Single-residue edits of a nanobody directed at ribose-5-phosphate isomerase B

The target was ribose-5-phosphate isomerase B, an enzyme that interconverts ribose 5-phosphate and ribulose 5-phosphate. The site comprised a loop near the N-terminus and several loops further along the chain, together with adjoining parts of helices and strands.

Target sequence: MPNSYPPLKIALGSDHAGFELKERLKRRLVEEGYQCIDFGTDNPQSCDYPDFSFAVANAVASGKCDTGIVICGTGIGSSIAANKVQGVRCALCWNEYTARMARHHNDANVLALGARVIGAELAWEIVKVWLETPFSNDERHKRRVGKISAFEVSETKREEKAKC

Starting nanobody (VHH) sequence: EVQLVESGGGLVQPGGSLTLSCAASGSTSRPRISAWYRQAPGKKRELVAEIYRDGGTEYMDSVKGRFTISRDNAKNSVYLQMNSLRAEDTAVYYCAAWYRVDGIRRSEHWGQGTLVTVSS

Backbone model:
């Protein structure tokens, strides 16, 4: 049997407030053997969080990346923006427990972090928990997640009908 | 149990063409990613091309414009059309697929490989 390839691909994105944290997390992820696709920003100059959040979310929704991490000052705006992309369930996490539950119960696929809310060492602990925690596959959680997915599809169909 | 079976390898002259096929069995779902890898003797396995669930594709630089990955969802098959073949394309070609276990976790499956030899 051939060796296992490729490593997990992680989409990364931040505005200026999250730039330094994104770079630190990227370095650690590469050291741990993950592939990263960095959608920006690439410098600390002021920029708009939705630009990178949409790029990360689209990469995850398309299947190009396995998961994504979006970072802004509080993480809130990035999570709102990412959640507008169909197929994305973005979770704002601020400790290991919220990261574990977001994966275990909600099957979230994009992680949002607030660079002005948490320190870099806690952020790394959160990312580790995120990457190692499987979805439980509990029937009640599958049902609840399924309702979110069904809502997304129904809204797309309603919009298409309204155009006709 | 997903099983991947490659076919279509063989001996071809430089400038020639081959079509590789990869048939999947044992799954009722579509993979998140399907891909072709290759490994020449004494070299590391390298990604040649991949196709995502939404139809998007990516290629290694040296094969862009010469190789095309495609799929037929009804037949659970993935193809690699290889044109303008060069001696450096000689390798064992492997089909690979990644299926979702959950929102970020995956299961990984590989075929046995098919040999492509480009020689005068």
């Amino acid at each position: 049997m051939p060796n296992s390839y490729p490593p997990l691909k992680i989409a990364l994105g931040s505005d200026h407030a999250g730039f330094e944290l994104k770079e630190r997390l990227k370095r650690r992820l590469v050291e741990e053997g993950y592939q990263c696709i960095d959608f920006g920003t690439d410098n600390p100059q002021s920029c708009d969080y939705p630009d990178f959040s949409f790029a990360v979310a689209n990469a995850v929704a398309s299947g190009k990346c396995d998961t994504g991490i979006v970072i802004c000052g509080t993480g809130i705006g990035s999570s709102i923006a990412a959640n507008k992309v169909q197929g994305v369930r973005c979770a704002l996490c601020w400790n290991e427990y919220t990261a574990r539950m977001a994966r275990h119960h909600n099957d979230a696929n994009v992680l949002a972090l607030g660079a002005r809310v948490i320190g870099a060492e806690l952020a790394w602990e959160i990312v580790k928990v995120w990457l190692e925690t499987p979805f439980s596959n509990d029937e009640r959680h599958k049902r609840r997640v399924g309702k979110i997915s069904a809502f997304e599809v129904s809204e797309t169909k309603r919009e298409e009908k309204a155009k006709c | 149990e997903v099983q991947l079976v490659e076919s279509g390898g063989g001996l071809v002259q430089p400038g020639g063409s081959l079509t590789l096929s990869c048939a999947a069995s044992g799954s009722t779902s579509r993979p998140r990613i399907s891909a072709w890898y290759r490994q020449a003797p004494g070299k590391k396995r390298e990604l040649v091309a991949e196709i995502y669930r939404d139809g998007g594709t990516e290629y290694m630089d040296s094969v862009k414009g010469r190789f095309t990955i495609s799929r037929d969802n009804a037949k659970n098959s993935v193809y690699l059309q290889m044109n303008s073949l060069r001696a450096e394309d000689t390798a064992v070609y492997y089909c690979a697929a990644w299926y979702r276990v959950d929102g970020i976790r995956r299961s990984e499956h590989w075929g046995q490989g098919t040999l492509v030899t480009v020689s005068s």

All structures were computed, and whether an edit strengthened, weakened or maintained binding was likewise predicted rather than measured. Each mutant was made from, and compared with, the best design at that point, termed the incumbent. All edits were in the binder, and residues were numbered sequentially along each chain, without an antibody numbering scheme.

1. The CDR3 edit p.Ile104Pro was predicted to be severely damaging. In the starting design, binder Ile104 rested against target Thr67, Arg103, Asn109 and Trp130, whereas the mutant could not be placed reliably on the target. Proline restricts the backbone and lacks an amide hydrogen, so it may have distorted the loop.

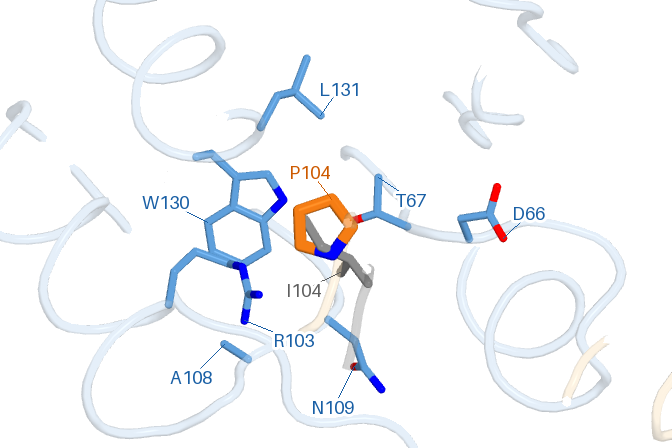
Close-up of p.Ile104Pro, with the old side chain in gray, the new one in orange and target residues, including Thr67, Arg103, Asn109 and Trp130, in blue. The close-ups each come from a single predicted structure, whose polar contacts are dashed; a bond that most other predictions lack is treated as absent in the text.

2. In CDR2, p.Tyr52Thr was predicted to be tolerated, leaving the ranking about level and the incumbent in place. Binder Tyr52 had lain against target Lys64, while threonine only grazed target Gly63. The salt bridge from binder Glu58 to target Lys64 was lost, and binder Trp98 gained a hydrogen bond to the backbone of target Tyr5, which may have compensated.

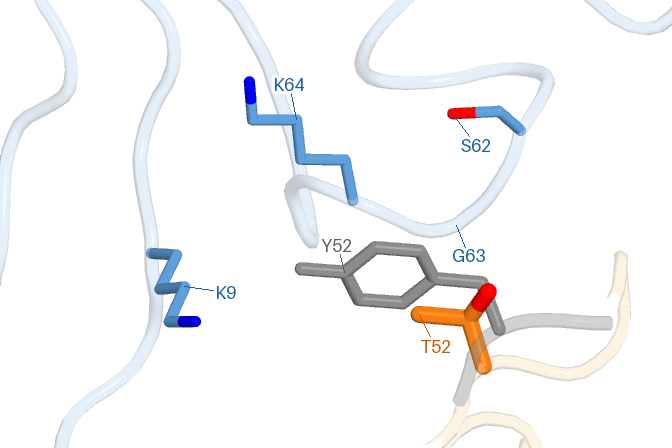
The p.Tyr52Thr edit beside target Lys9, Ser62, Gly63 and Lys64.

3. A strongly damaging effect was predicted for p.Asp102Ser in CDR3. Binder Asp102 had formed a salt bridge with target Arg103 and had both touched target Phe135 and hydrogen-bonded to its backbone. The mutant yielded no dependable model of the complex, suggesting that these interactions outweighed any repulsion from nearby target Asp107.

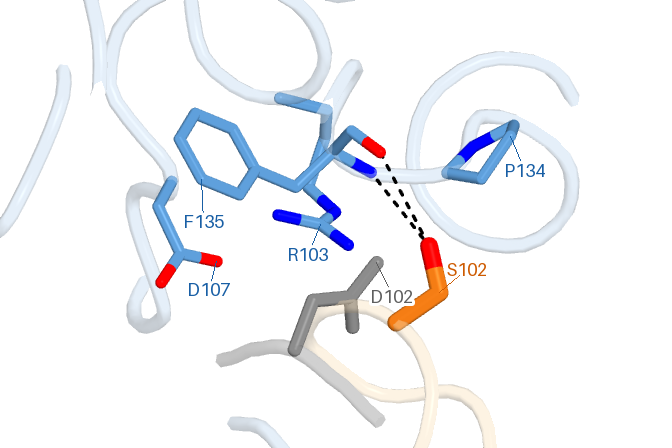
The p.Asp102Ser edit with target Arg103, Asp107, Pro134 and Phe135.

4. The CDR3 mutant p.Arg106Tyr was predicted to be damaging. Binder Arg106 had hydrogen-bonded to the backbone of target Pro6 and Pro7, leaned on target Leu8 and formed a salt bridge with target Asp66. Neutral tyrosine probably could not replace this combination, although the mutant's position on the target was uncertain.

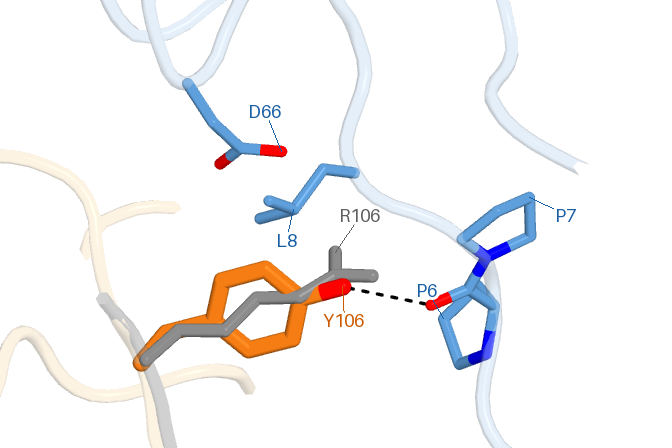
Target Pro6, Pro7, Leu8 and Asp66 around p.Arg106Tyr.

5. The edit p.Trp98Phe, also in CDR3, was predicted to be advantageous, and this mutant became the incumbent. Tryptophan had contacted target Tyr5 and Pro6, whereas phenylalanine kept only Pro6. Binder Glu108 also lost its hydrogen bond to the backbone of target Tyr5. A smaller ring may have fitted the target's N-terminal loop more easily, but the contacts alone did not explain the gain.

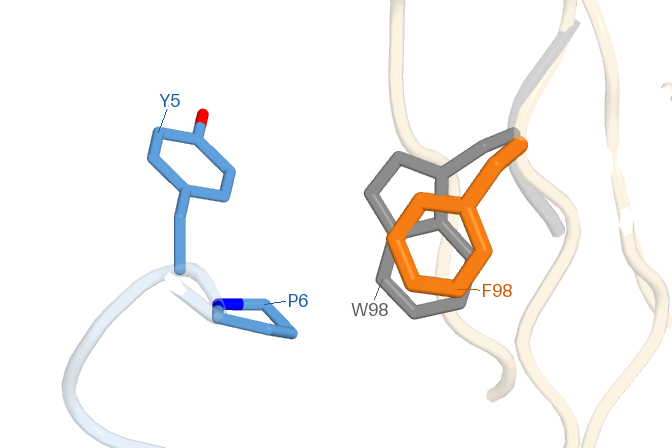
The p.Trp98Phe edit next to target Tyr5 and Pro6.

6. With Phe98 carried forward, p.Ile104Ala was predicted to be highly damaging. In this incumbent, binder Ile104 reached target Leu131 as well as Thr67, Arg103, Asn109 and Trp130. No reliable arrangement emerged for the mutant, perhaps because a methyl group offered little packing and no polar interaction in its place.

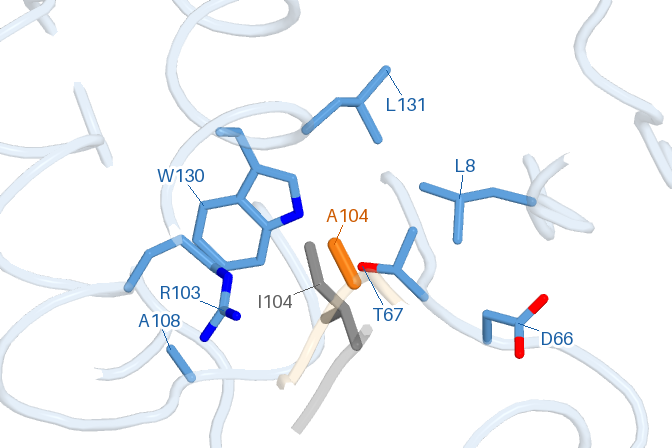
The p.Ile104Ala edit among target Thr67, Arg103, Trp130 and Leu131.

7. Repeated in the Phe98 background, p.Ile104Pro was again predicted to be severely damaging. The isoleucine that had spanned the patch between target Thr67 and Trp130 was removed, and the modelled complex became uncertain. The edit at binder position 98 evidently did not help the loop accommodate proline.

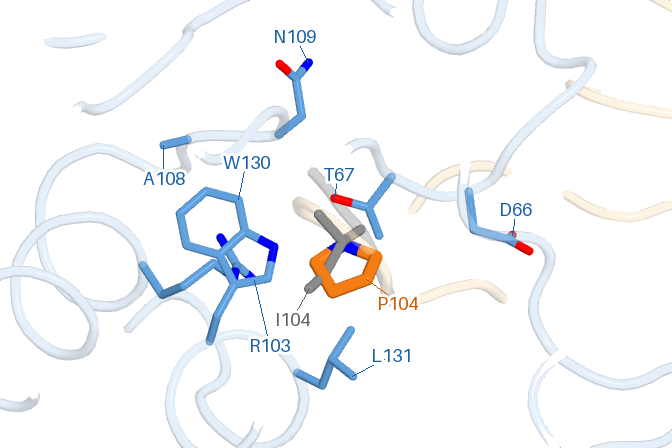
Target Thr67, Arg103, Asn109, Trp130 and Leu131 around p.Ile104Pro.

8. For p.Ile104Asp, the predicted effect was strongly damaging. The mutant had no trustworthy placement, so its contacts could not be assessed. Although target Arg103 offered a positive charge nearby, a carboxylate was probably costly to bury where isoleucine had met nonpolar target Trp130 and Leu131.

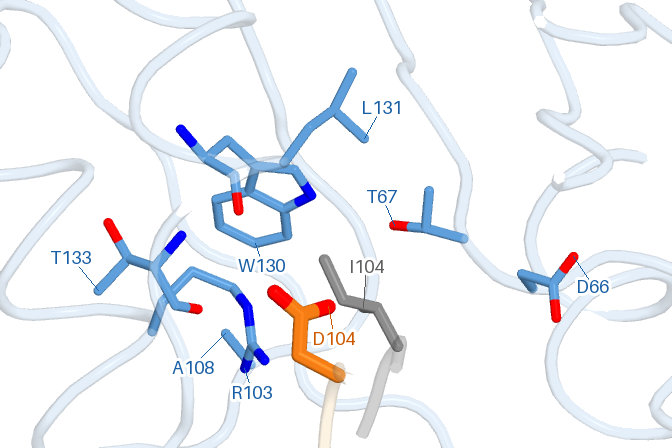
The p.Ile104Asp mutant laid onto the earlier design's pose, with target Asp66, Thr67, Arg103, Trp130 and Leu131.

9. At the neighbouring CDR3 position, p.Arg105Trp was predicted to be very damaging. Binder Arg105 had simply rested on target Pro134, yet the mutant could not be positioned with confidence. That modest contact did not account for so large an effect, though a rigid indole may have fitted poorly where a flexible chain had been.

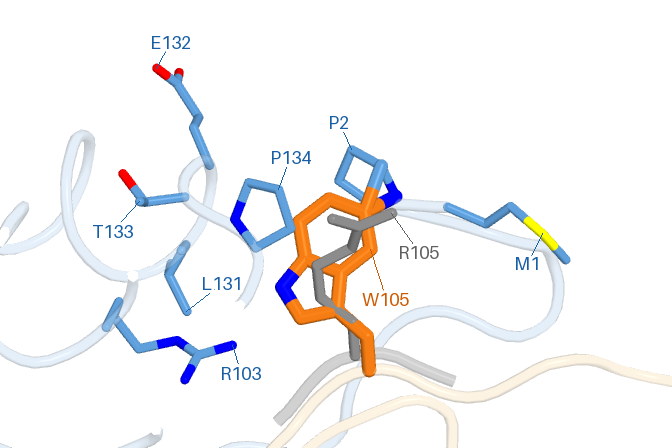
The p.Arg105Trp edit near target Arg103, Leu131, Glu132, Thr133 and Pro134.

10. The CDR2 edit p.Tyr52Lys was predicted to be severely damaging. Binder Tyr52 had covered target Gly63 and Lys64 in the incumbent, and no credible complex was obtained with lysine. Because threonine had been tolerated earlier, the likelier cause was a positive charge introduced near target Lys9 and Lys64, rather than loss of the ring.

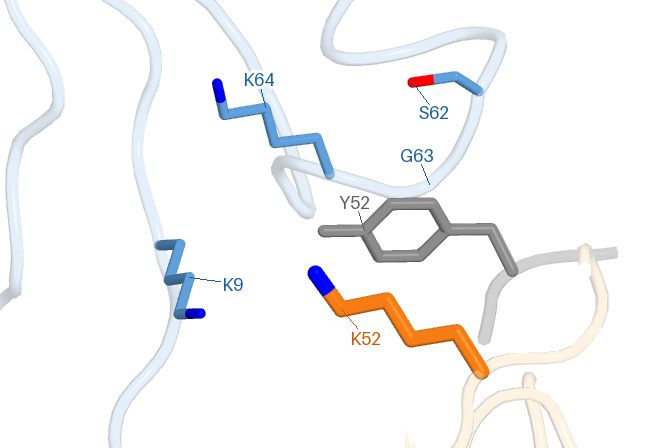
Target Lys9, Ser62, Gly63 and Lys64 around p.Tyr52Lys.

11. An advantageous effect was predicted for p.Arg53Gln in CDR2, which joined Phe98 in the incumbent. Both arginine and glutamine made only glancing contact with target Ser62. Elsewhere, binder Arg105 came close to the like charge of target Arg103, so the contacts offered no clear explanation. Removing a positive charge from a loop facing target lysines may have helped.

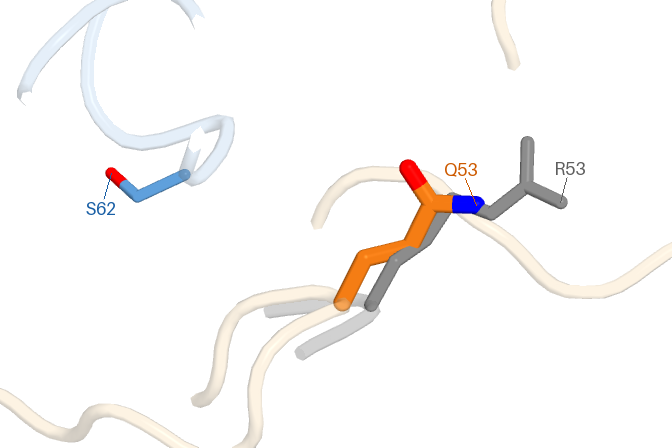
The p.Arg53Gln edit beside target Ser62.

12. In CDR1, p.Ile33Ala was predicted to be advantageous and was carried forward with Gln53 and Phe98. Isoleucine had pressed against target Gly63, which alanine scarcely reached. A backbone-to-backbone hydrogen bond appeared between binder Asp54 and target Ser62, while packing was lost between binder Arg32 and target Asp66 and between binder Trp110 and target Tyr5. The smaller side chain may have let CDR2 settle against the target.

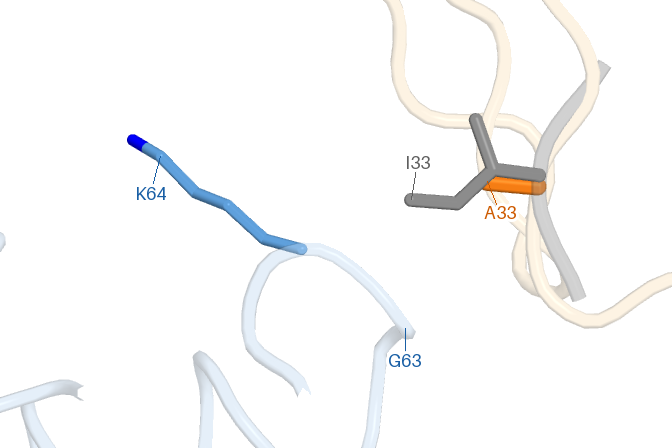
The p.Ile33Ala edit with target Gly63 and Lys64.

13. The mutant p.Ile104Ser was predicted to be tolerated, roughly matching the incumbent without replacing it. Serine gave up isoleucine's contacts with target Thr67, Asn109 and Trp130, but stayed against target Arg103 and hydrogen-bonded to it. Binder Arg32 and Arg100 gained hydrogen bonds to the backbones of target Lys64 and Val60, respectively, and Arg32 again lay against target Asp66. These gains may have offset the lost packing. Alanine, proline and aspartate had been tried in earlier backgrounds, so the contrast could not be assigned to the hydroxyl alone.

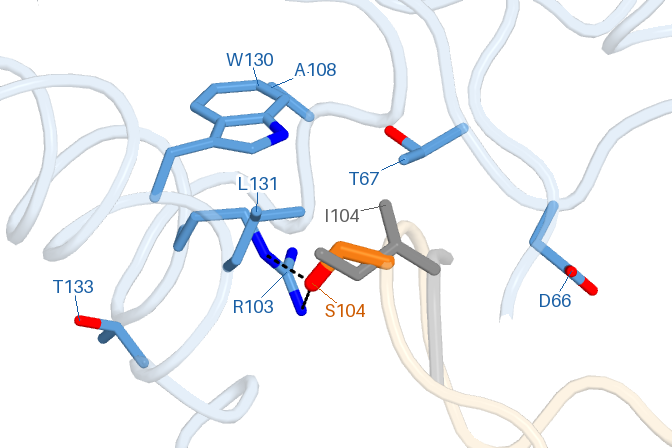
Target Thr67, Arg103, Trp130 and Leu131 around p.Ile104Ser.

14. The predicted effect of p.Arg106Val was damaging. Valine merely brushed target Asp66, forfeiting arginine's salt bridge to it, the hydrogen bond to the backbone of target Pro6 and the contact with target Leu8. Binder Tyr37 and Trp110 also parted from target Pro6, and binder Ile104 from target Trp130, although binder Arg100 gained a hydrogen bond to the backbone of target Val60. Together with the tyrosine mutant, this suggested that the position favored a long, positively charged side chain.

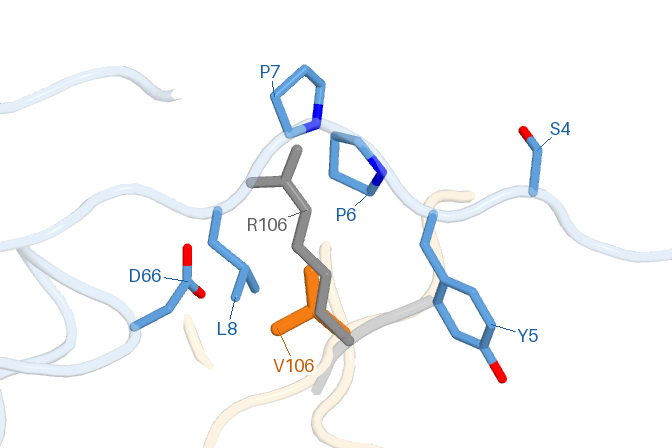
The p.Arg106Val edit with target Pro6, Pro7, Leu8 and Asp66.

15. Made in the current incumbent, p.Asp102Ser was predicted to be damaging. Serine still touched target Phe135 but lacked both the hydrogen bond to its backbone and the salt bridge with target Arg103. The backbone bond between binder Asp54 and target Ser62 also disappeared. Binder Arg105 exchanged its contact with target Pro134 for a hydrogen bond to the backbone of target Leu131, apparently too little to compensate.

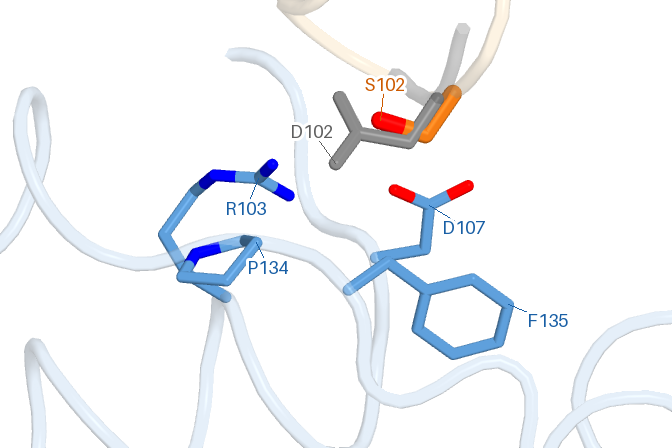
Target Arg103, Asp107, Pro134 and Phe135 around p.Asp102Ser.

16. The edit p.Phe98Leu was predicted to be tolerated, with an essentially neutral effect, and the incumbent kept Phe98. Leucine lay against target Tyr5 instead of Pro6. Binder Ala35 and Tyr37 also met target Tyr5, and binder Arg32 regained packing with target Asp66, while binder Trp110 left target Pro6. The N-terminal loop thus appeared to accept alternative hydrophobic arrangements.

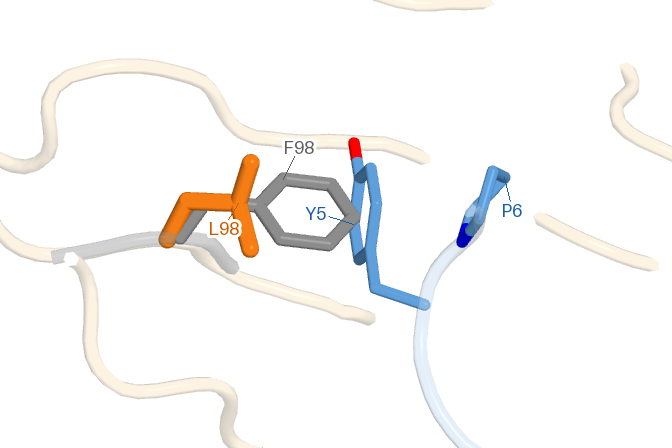
The p.Phe98Leu edit next to target Tyr5 and Pro6.

17. A severely damaging effect was predicted for p.Asp102Trp. Tryptophan spread across target Asp107, Phe135, Lys142 and Val145, but lost the salt bridge with target Arg103 and the hydrogen bond to the Phe135 backbone. Binder Tyr37 and Ile104 lost their packing with target Pro6 and Trp130, respectively, and binder Asp54 its backbone bond to target Ser62. Broader packing apparently could not replace aspartate's polar interactions, and the bulk may have shifted the binder.

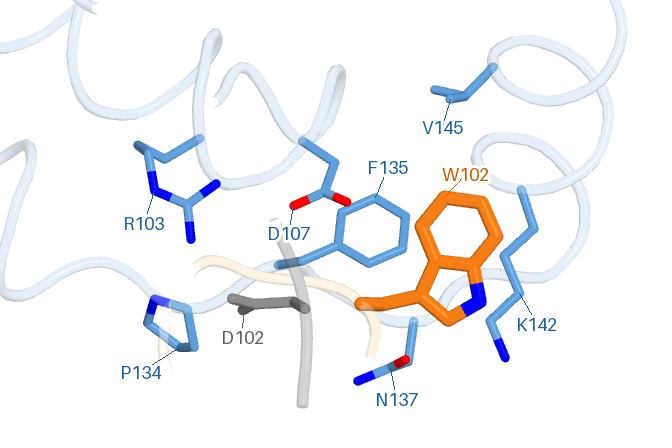
The p.Asp102Trp edit among target Arg103, Asp107, Phe135, Lys142 and Val145.

The best design overall was mutant 12, which combined p.Ile33Ala, p.Arg53Gln and p.Trp98Phe. It ranked far above the starting design, and its interface was predicted with confidence.

Final nanobody sequence: EVQLVESGGGLVQPGGSLTLSCAASGSTSRPRASAWYRQAPGKKRELVAEIYQDGGTEYMDSVKGRFTISRDNAKNSVYLQMNSLRAEDTAVYYCAAFYRVDGIRRSEHWGQGTLVTVSS

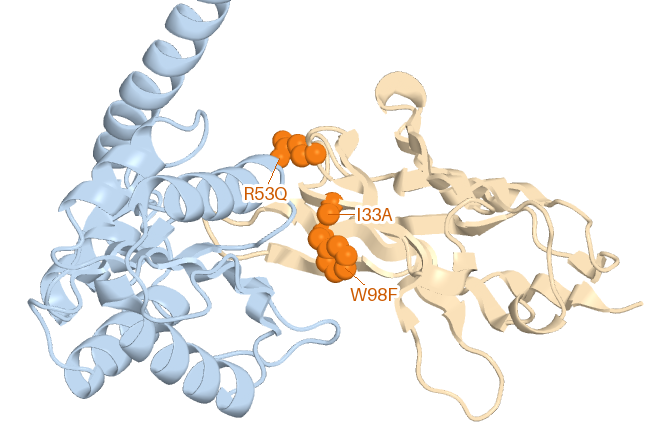
The whole final complex, with the target in pale blue, the binder in pale orange and the side chains of binder Ala33, Gln53 and Phe98 as orange spheres.

Taken together, the predictions favored an interface carried by CDR3, with binder Asp102 paired with target Arg103 and binder Arg106 with target Asp66, each also hydrogen-bonding to target backbone. Between them, they favored arginine over tryptophan at binder position 105 and a hydrophobic isoleucine at 104, although a hydrogen-bonding serine served about equally well in the final background. Around this core, the final model placed binder Arg32, Glu50 and Glu58 in salt bridges with target Asp66, Lys9 and Lys64, respectively, but these positions were not edited.

At the margins, the predictions favored smaller binder side chains: alanine at 33, neutral glutamine at 53, and phenylalanine or leucine at 98, with either tyrosine or threonine acceptable at 52. They argued against lysine at 52, proline, alanine or aspartate at 104, tryptophan at 102 or 105, and removal of the charge at 102 or 106.